Biochemist: Which surface of the target does this nanobody cover? The target is an NRDE family protein from a Bacteroidia bacterium.

Target sequence: MCTVTYVPLKSNSYILTQNRDEGYNRPHALSPKIYNQEGSSLLYPKDPVGNGTWMATSDNGLSACLLNGAFEKHKRNLPYDKSRGLILLDLFAYGNVPDFISDYKLNNIEPFTIIAIDKRNGGFEIAWDENILHSNKFSLDQHQIWSSSTLYSLSQKKERHQWYKDKIALGEMKHWDNAMQFHLQSNNNTENAILMKREHVGTVSVTSVKLSDETTEMKYLDLQNKEEIKVNLNTAVLNK

Starting nanobody: EVQLVESGGGLVQAGGSLRLSCVASGINIEFYTMAWYRQPPGNERDWVATIGLKKIEYADSVKGRFTVSRDNAKNTLYLQMNSLEPEDTATYYCWDNMFEIWGQGTLVTVSS

Modelled complex:
């Protein structure tokens, strides 16, 4: 879970896209499905290892994704009490990002970042550094990019920011196909490209959510299973 | 923006062969299911062939005569058409499944 982009669209619509960078030997993810909870429906791919996810959207106007790590590369102090992918699902069970930030208890959890976009409450960057849960709002009117502190150095993260800025300046970040294609870009140095390939870890999938006035749509490209999945979820609540 | 541009159409006698190309830009076709469709004059658009991530499929009317392939290095989809018949006369389109983008088409005319 390594590079995330946010593309604002007209009428408070948006595209949120993430590369899953993962060990090649990890059991393959389950393709996106709709899971019903009390009072809502969630759409997400499932990680069978922890039964959690790295990216989900709901029919109540919340979308969120998980990045490994907080602000810096950390030392892993195993074992941890709960997987970060399950913590992402707990956010959706709260259904209210401010309440999650104030009330959710974190103890013995590996560092993480959650990017949450709540049509009612705004955009949030939520980071757990093993000691403090940090939260910051971000503008839903501006293009945003994040990348994992566990996989990318500060200079590599700055390079990703520059690549994204260049695409925005060329007018390329206006359509869903361009937003997803950014996450599939490669170069001669594939160990540091957006579509990343290293000896034991690399980009295994791309997950993209487009939220519009009447629908929430997820496109999922599984590079390991060679699958293309398109799923729609009704978001009529967002029009009210 | 994704663009698909077909070429290689033209006039050919029955029994002849043509190879159509579809050059993609703004998308890496290696990651997506691609297809060929055709629209005979005065008719609706018909499916011809699909090249998926795992398998290739053909309409019954073209099996054994047409072959779809792709060259990922050139980001180009191909349709090799052999043993052409007058009924193969149509405008041929390439299509991307994920974003549902169409090319502008290339005309194939098969004369008797």
């Amino acid at each position: 879970m390594c590079t995330v982009t946010y593309v604002p669209l007209k009428s408070n619509s948006y595209i949120l896209t993430q590369n899953r960078d993962e060990g090649y030997n990890r059991p393959h993810a389950l393709s996106p499905k709709i899971y019903n909870q009390e009072g809502s429906s969630l759409l997400y791919p499932k990680d069978p290892v922890g039964n959690g996810t790295w990216m989900a959207t709901s029919d109540n106007g919340l979308s969120a994704c998980l990045l490994n790590g907080a602000f810096e590369k950390h030392k892993r102090n195993l074992p941890y009490d709960k997987s970060r992918g399950l913590i992402l699902l707990d956010l959706f069970a709260y259904g209210n990002v401010p309440d999650f930030i104030s009330d959710y208890k974190l103890n013995n959890i590996e560092p993480f970042t959650i990017i949450a976009i709540d049509k009612r409450n705004g955009g949030f960057e939520i980071a757990w550094d093993e000691n403090i849960l940090h939260s910051n709002k971000f503008s839903l009117d501006q293009h945003q990019i994040w990348s994992s502190s566990t996989l990318y150095s500060l200079s590599q993260k700055k390079e990703r920011h520059q690549w994204y800025k260049d695409k925005i300046a060329l007018g390329e970040m206006k359509h869903w196909d361009n937003a997803m294609q950014f996450h599939l870009q490669s170069n001669n140095n594939t160990e540091n490209a957006i579509l990343m390939k290293r000896e034991h870890v690399g980009t295994v999938s791309v997950t993209s959510v487009k939220l519009s006035d009447e629908t929430t749509e997820m496109k999922y490209l599984d590079l390991q299973n060679k699958e293309e999945i398109k799923v729609n979820l009704n978001t009529a609540v967002l029009n009210k | 923006e994704v663009q698909l541009v077909e070429s290689g159409g033209g006039l050919v006698q029955a029994g002849g062969s043509l190879r159509l190309s579809c050059v993609a830009s703004g998308i890496n076709i290696e990651f997506y299911t691609m297809a060929w469709y055709r629209q005979p004059p005065g008719n609706e658009r018909d499916w011809v062939a699909t090249i998926g991530l795992k398998k290739i499929e053909y309409a019954d009317s073209v099996k054994g005569r047409f072959t779809v392939s792709r060259d990922n290095a050139k980001n180009t989809l191909y349709l090799q058409m052999n043993s052409l018949e007058p009924e193969d006369t149509a405008t041929y389109y390439c299509w991307d499944n994920m974003f549902e983008i169409w090319g502008q088409g290339t005309l194939v005319t098969v004369s008797s």

Structural biologist: It covers a helical stretch around target D177 and Q181, and neighbouring strands bearing K219, E228 and K230. Numbering is sequential along each chain, not an antibody scheme. All structures and binding changes here are computed, not measured. Each variant is compared with the parent sequence, the best design so far.

Biochemist: Does Y32→E with F99→Q reduce the binder's affinity?

Structural biologist: Yes, predicted affinity falls sharply. Binder Y32, in CDR1, rests against target E228, and F99, in CDR3, against target D177, M180 and K219. The variant has no reliable pose, but charge repulsion and lost aromatic packing are plausible causes.

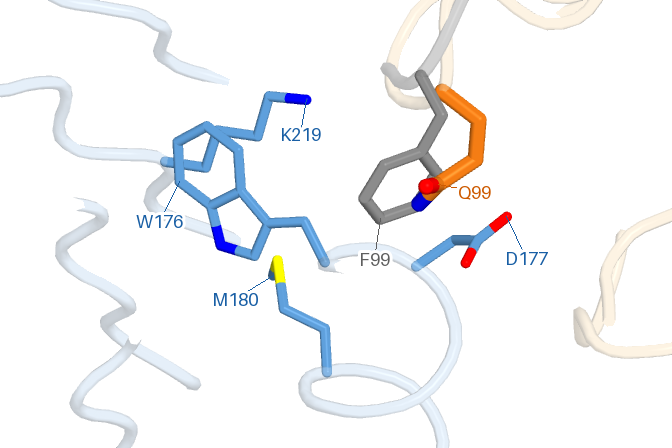
F99→Q overlaid on the parent pose, with the old side chain gray, the new orange, and target W176, D177, M180 and K219 blue. Dashes in these pictures mark polar contacts in a single prediction; the text follows the consensus of the predictions, so the two can differ.

Biochemist: Can you tell me whether Y32→I damages the interface?

Structural biologist: Yes, modelled binding suffers badly. The binder cannot be placed confidently, suggesting that a branched aliphatic side chain cannot replace the ring beside target E228.

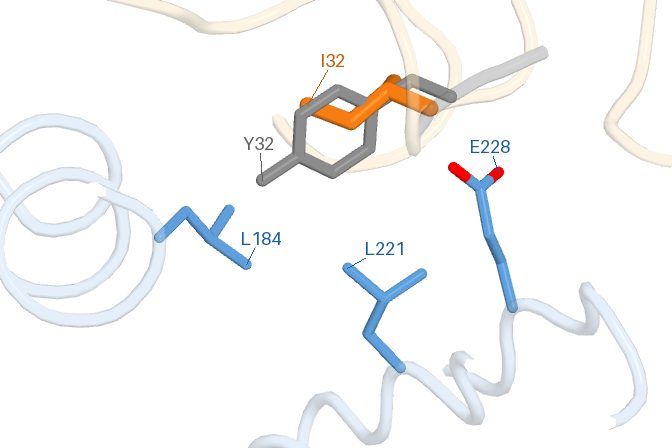
Y32→I near target L184, L221 and E228.

Biochemist: Which direction does binding move with G26→L and N28→S?

Structural biologist: Steeply downward, in the prediction. In the parent's CDR1, G26 grazes target Q181, while N28 makes a backbone hydrogen bond to it. The new contacts are uncertain, and neither mutation can be blamed alone.

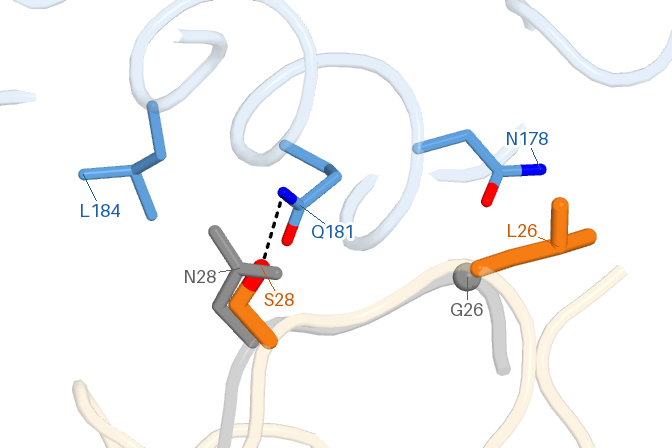
G26→L and N28→S near target N178, Q181 and L184.

Biochemist: Should I expect G26→L with L53→Q to leave binding intact, or change it?

Structural biologist: Expect a change for the worse. Binder L53, in CDR2, lies along target K226, E227 and E228. Polar glutamine may cover their side-chain carbons less well, though no dependable pose shows this.

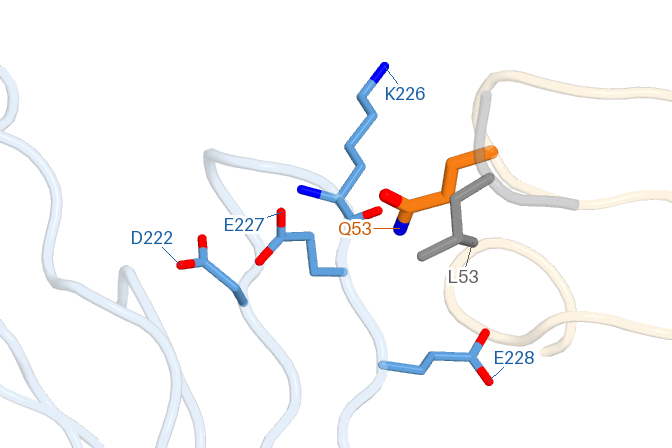
L53→Q overlaid on the parent pose, near target K226, E227 and E228.

Biochemist: Do F31→Y and Y32→W reduce affinity?

Structural biologist: Yes, computed affinity drops greatly, leaving the pose unresolved. Binder F31, in CDR1, nestles among target L184, L195 and L223. A hydroxyl may be unwelcome among those leucines, or tryptophan may be too bulky next door.

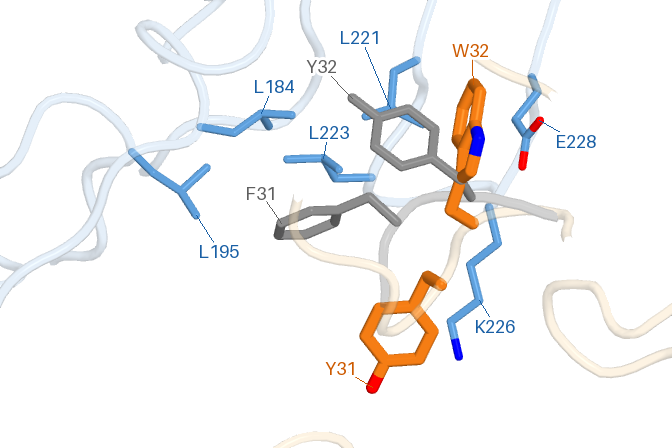
F31→Y and Y32→W overlaid on the parent pose, near target L184, L195, L223 and E228.

Biochemist: Would G26→L with T33→L damage the interface?

Structural biologist: Yes, binding is predicted to suffer severely, with no trustworthy pose. Binder T33, in CDR1, hydrogen-bonds to target E228 through both backbone and side chain. Leucine lacks the necessary hydroxyl, although the mutation at 26 may also contribute.

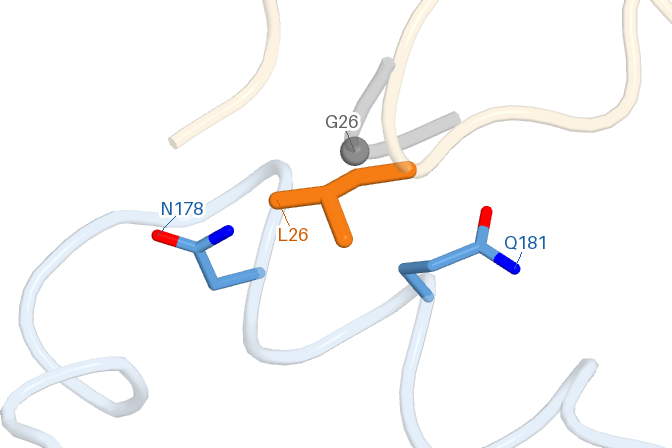
G26→L overlaid on the parent pose, near target N178 and Q181.

Biochemist: Which way does binding move with L53→M and M98→F?

Structural biologist: Downward, as modelled. Binder M98, in CDR3, makes a backbone hydrogen bond to target K219 and fits against K219, E228 and K230. A rigid ring might fit worse than flexible methionine, but the pose is uncertain and binder L53 changes too.

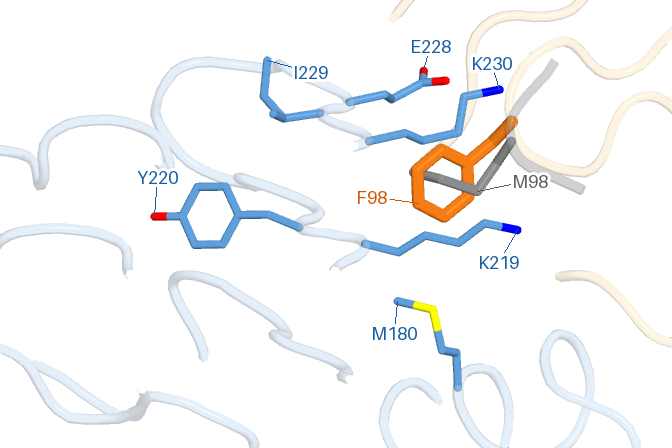
M98→F near target K219, E228 and K230.

Biochemist: Should Y32→N with F99→R leave binding intact, or change it?

Structural biologist: Change it, much for the worse, the prediction says. No convincing pose remains. Both binder rings are lost, and arginine may be repelled by target K219 despite the nearby acidic D177.

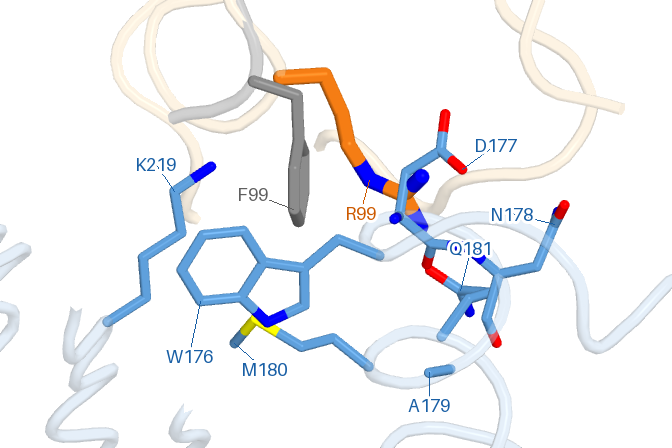
F99→R overlaid on the parent pose, near target D177, M180 and K219.

Biochemist: Do N97→D and M98→I lower affinity?

Structural biologist: Yes, predicted affinity plunges, and placement becomes unreliable. Binder N97, in CDR3, hydrogen-bonds to target E228 and makes a backbone bond to K230. Aspartate could repel that glutamate, while branched isoleucine could disturb the neighbouring packing.

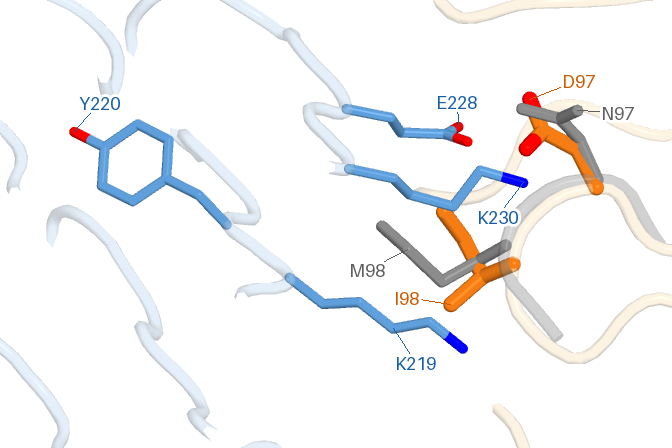
N97→D and M98→I overlaid on the parent pose, near target K219, E228 and K230.

Biochemist: Can you say whether N28→S with F31→I harms the interface?

Structural biologist: Yes, computed binding suffers heavily. Isoleucine keeps binder position 31 hydrophobic but may not reach across the target's leucines as phenylalanine does. There is no firm pose, and serine near target Q181 may share responsibility.

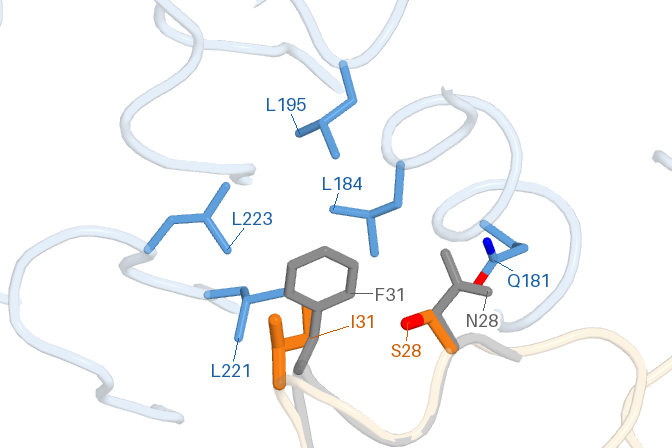
N28→S and F31→I overlaid on the parent pose, near target Q181, L184, L195 and L223.

Biochemist: Where does binding go with F31→M and Y32→I?

Structural biologist: Far downward in the model, without a settled pose. Both rings facing the target's leucines and E228 disappear. Y32→I is already very damaging alone, so this says little about methionine.

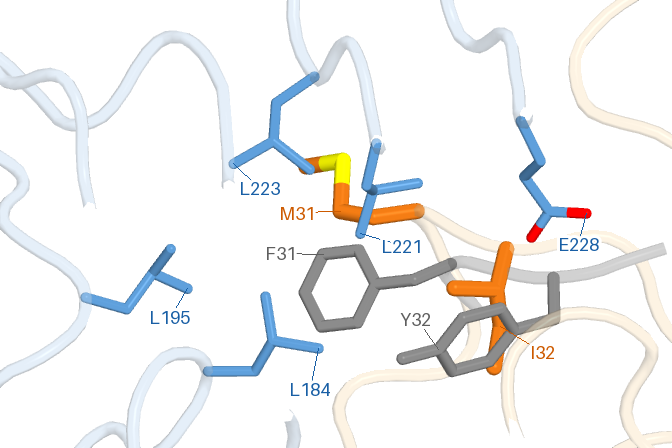
F31→M and Y32→I near target L184, L195, L223 and E228.

Biochemist: Should I expect N28→D to preserve binding, or change it?

Structural biologist: Expect a large change for the better. Binder D28 keeps the backbone hydrogen bond to target Q181, adds a side-chain one and packs against it. The carboxylate is probably a better acceptor for glutamine's amide. This variant becomes the parent sequence.

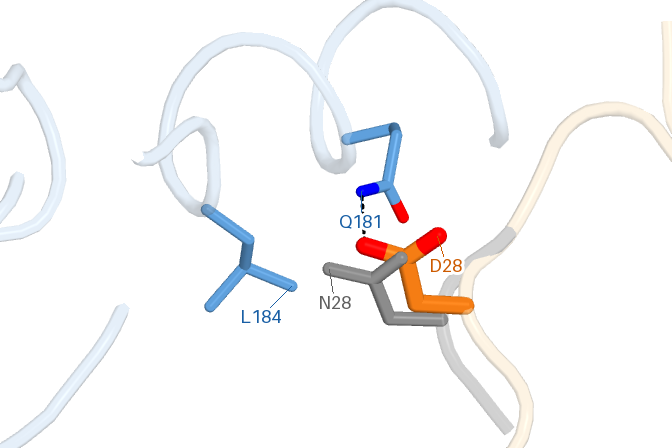
N28→D near target Q181 and L184.

Biochemist: Do L53→F and F99→L reduce affinity?

Structural biologist: Yes, predicted affinity falls far below the new parent's. With no credible pose, I can only infer that phenylalanine crowds the target around K226, or that leucine covers target M180 and K219 less fully than a ring.

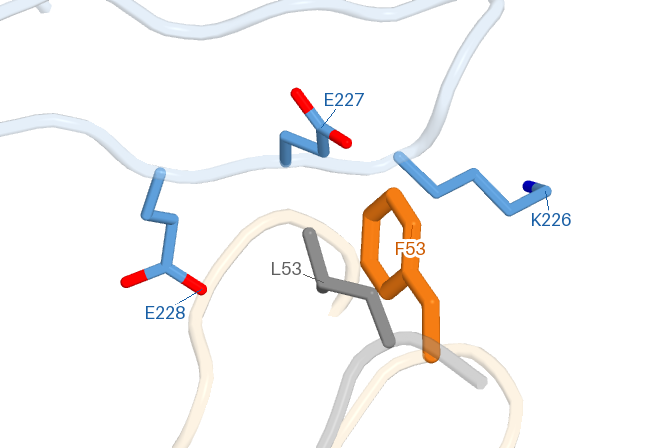
L53→F overlaid on the parent pose, near target K226, E227 and E228.

Biochemist: Could you tell me whether F31→V with L53→E damages the interface?

Structural biologist: Yes, modelled binding suffers greatly, and the new contacts are unclear. Valine may leave a gap against the target's leucines, while glutamate would bring negative charge beside target E227 and E228.

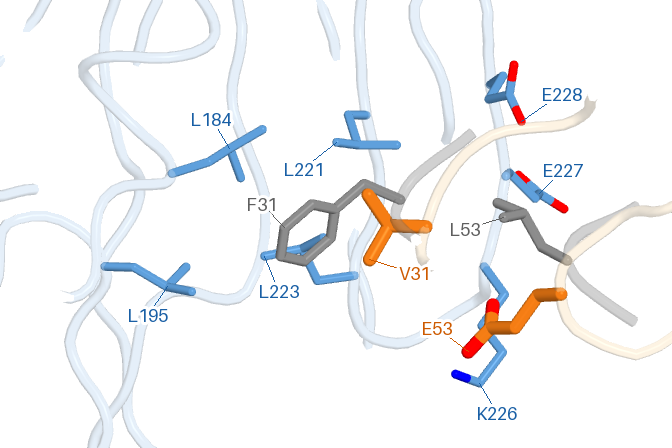
F31→V and L53→E overlaid on the parent pose, near target L184, L223, E227 and E228.

Biochemist: Which direction does binding take with I27→L and Y32→F?

Structural biologist: Upward, by prediction. In the current parent, Y32 contacts target L221; F32 contacts both L221 and L184, so dropping the hydroxyl may suit this hydrophobic patch. Binder I27, also in CDR1, brushes target D177 and Q181, and L27 brushes only Q181. Elsewhere, binder I101 gains contact with target D177. Neither mutation is isolated, and both enter the parent sequence.

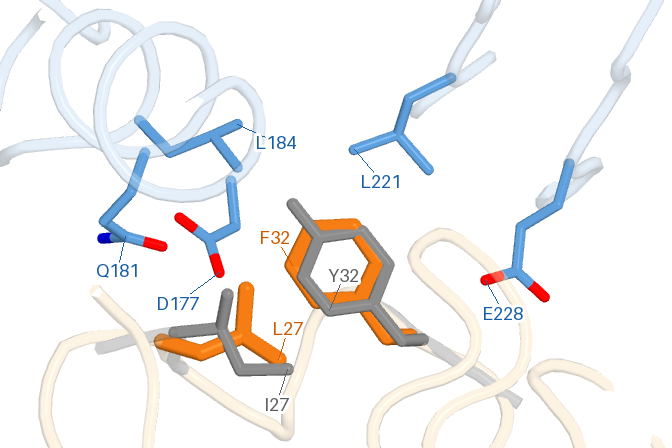
I27→L and Y32→F near target D177, Q181, L184 and L221.

Biochemist: Should G26→S with N97→W leave binding intact, or change it?

Structural biologist: Change it for the better, as computed. In this parent, N97 makes just the backbone hydrogen bond to target K230. W97 keeps it and lies against target E228 and K230, plausibly covering their side-chain carbons. Binder S26, like glycine, only skims target N178 and Q181. Meanwhile, target L221 gains contact with binder F31 and loses it with M98. The contacts point toward tryptophan, but the effects cannot be separated. Both mutations are kept.

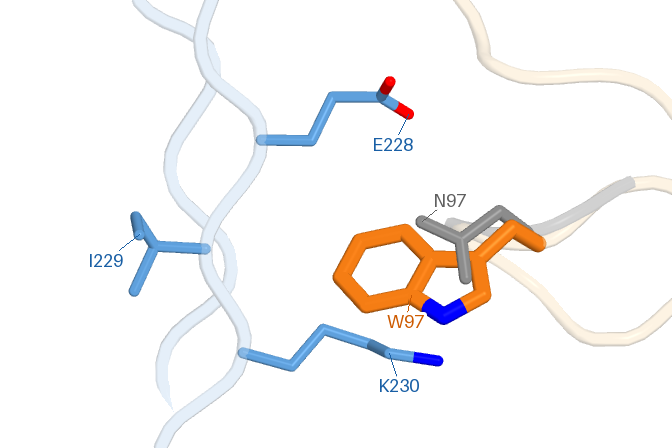
N97→W near target E228, I229 and K230.

Biochemist: Which design is best overall?

Structural biologist: The one carrying G26→S, I27→L, N28→D, Y32→F and N97→W. It is predicted to bind far better than the start, with a confidently modelled interface.

Its sequence: EVQLVESGGGLVQAGGSLRLSCVASSLDIEFFTMAWYRQPPGNERDWVATIGLKKIEYADSVKGRFTVSRDNAKNTLYLQMNSLEPEDTATYYCWDWMFEIWGQGTLVTVSS

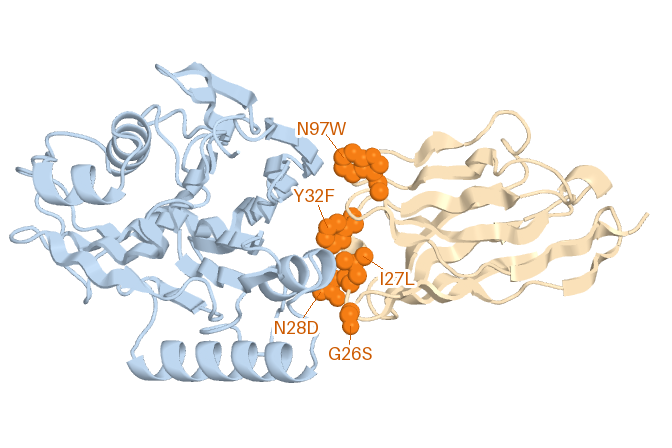
The final complex, with the target pale blue, the binder pale orange and side chains differing from the start as orange spheres.

Biochemist: What does this target want from a binder?

Structural biologist: In CDR1, the predictions favor aspartate at 28 to hydrogen-bond with target Q181, the only gain traced to a single mutation. They also favor phenylalanines at 31 and 32 against the target's leucine patch of L184, L221 and L223, and keeping T33's hydroxyl for target E228.

The target's charged residues seem to offer packing surfaces too. The favored binder puts L53 against target K226 and E228, W97 and M98 against E228 and K230, and F99 against W176, D177, M180 and K219. Binder E100 forms a salt bridge with target K230, and binder E1, V2 and K54 add hydrogen bonds, though no variant tests these.

The predictions argue against losing the rings at binder positions 31, 32 and 99, placing acids near target E228, or putting leucine at binder position 26. Most of those warnings come from paired mutations, so they remain tentative for any one position.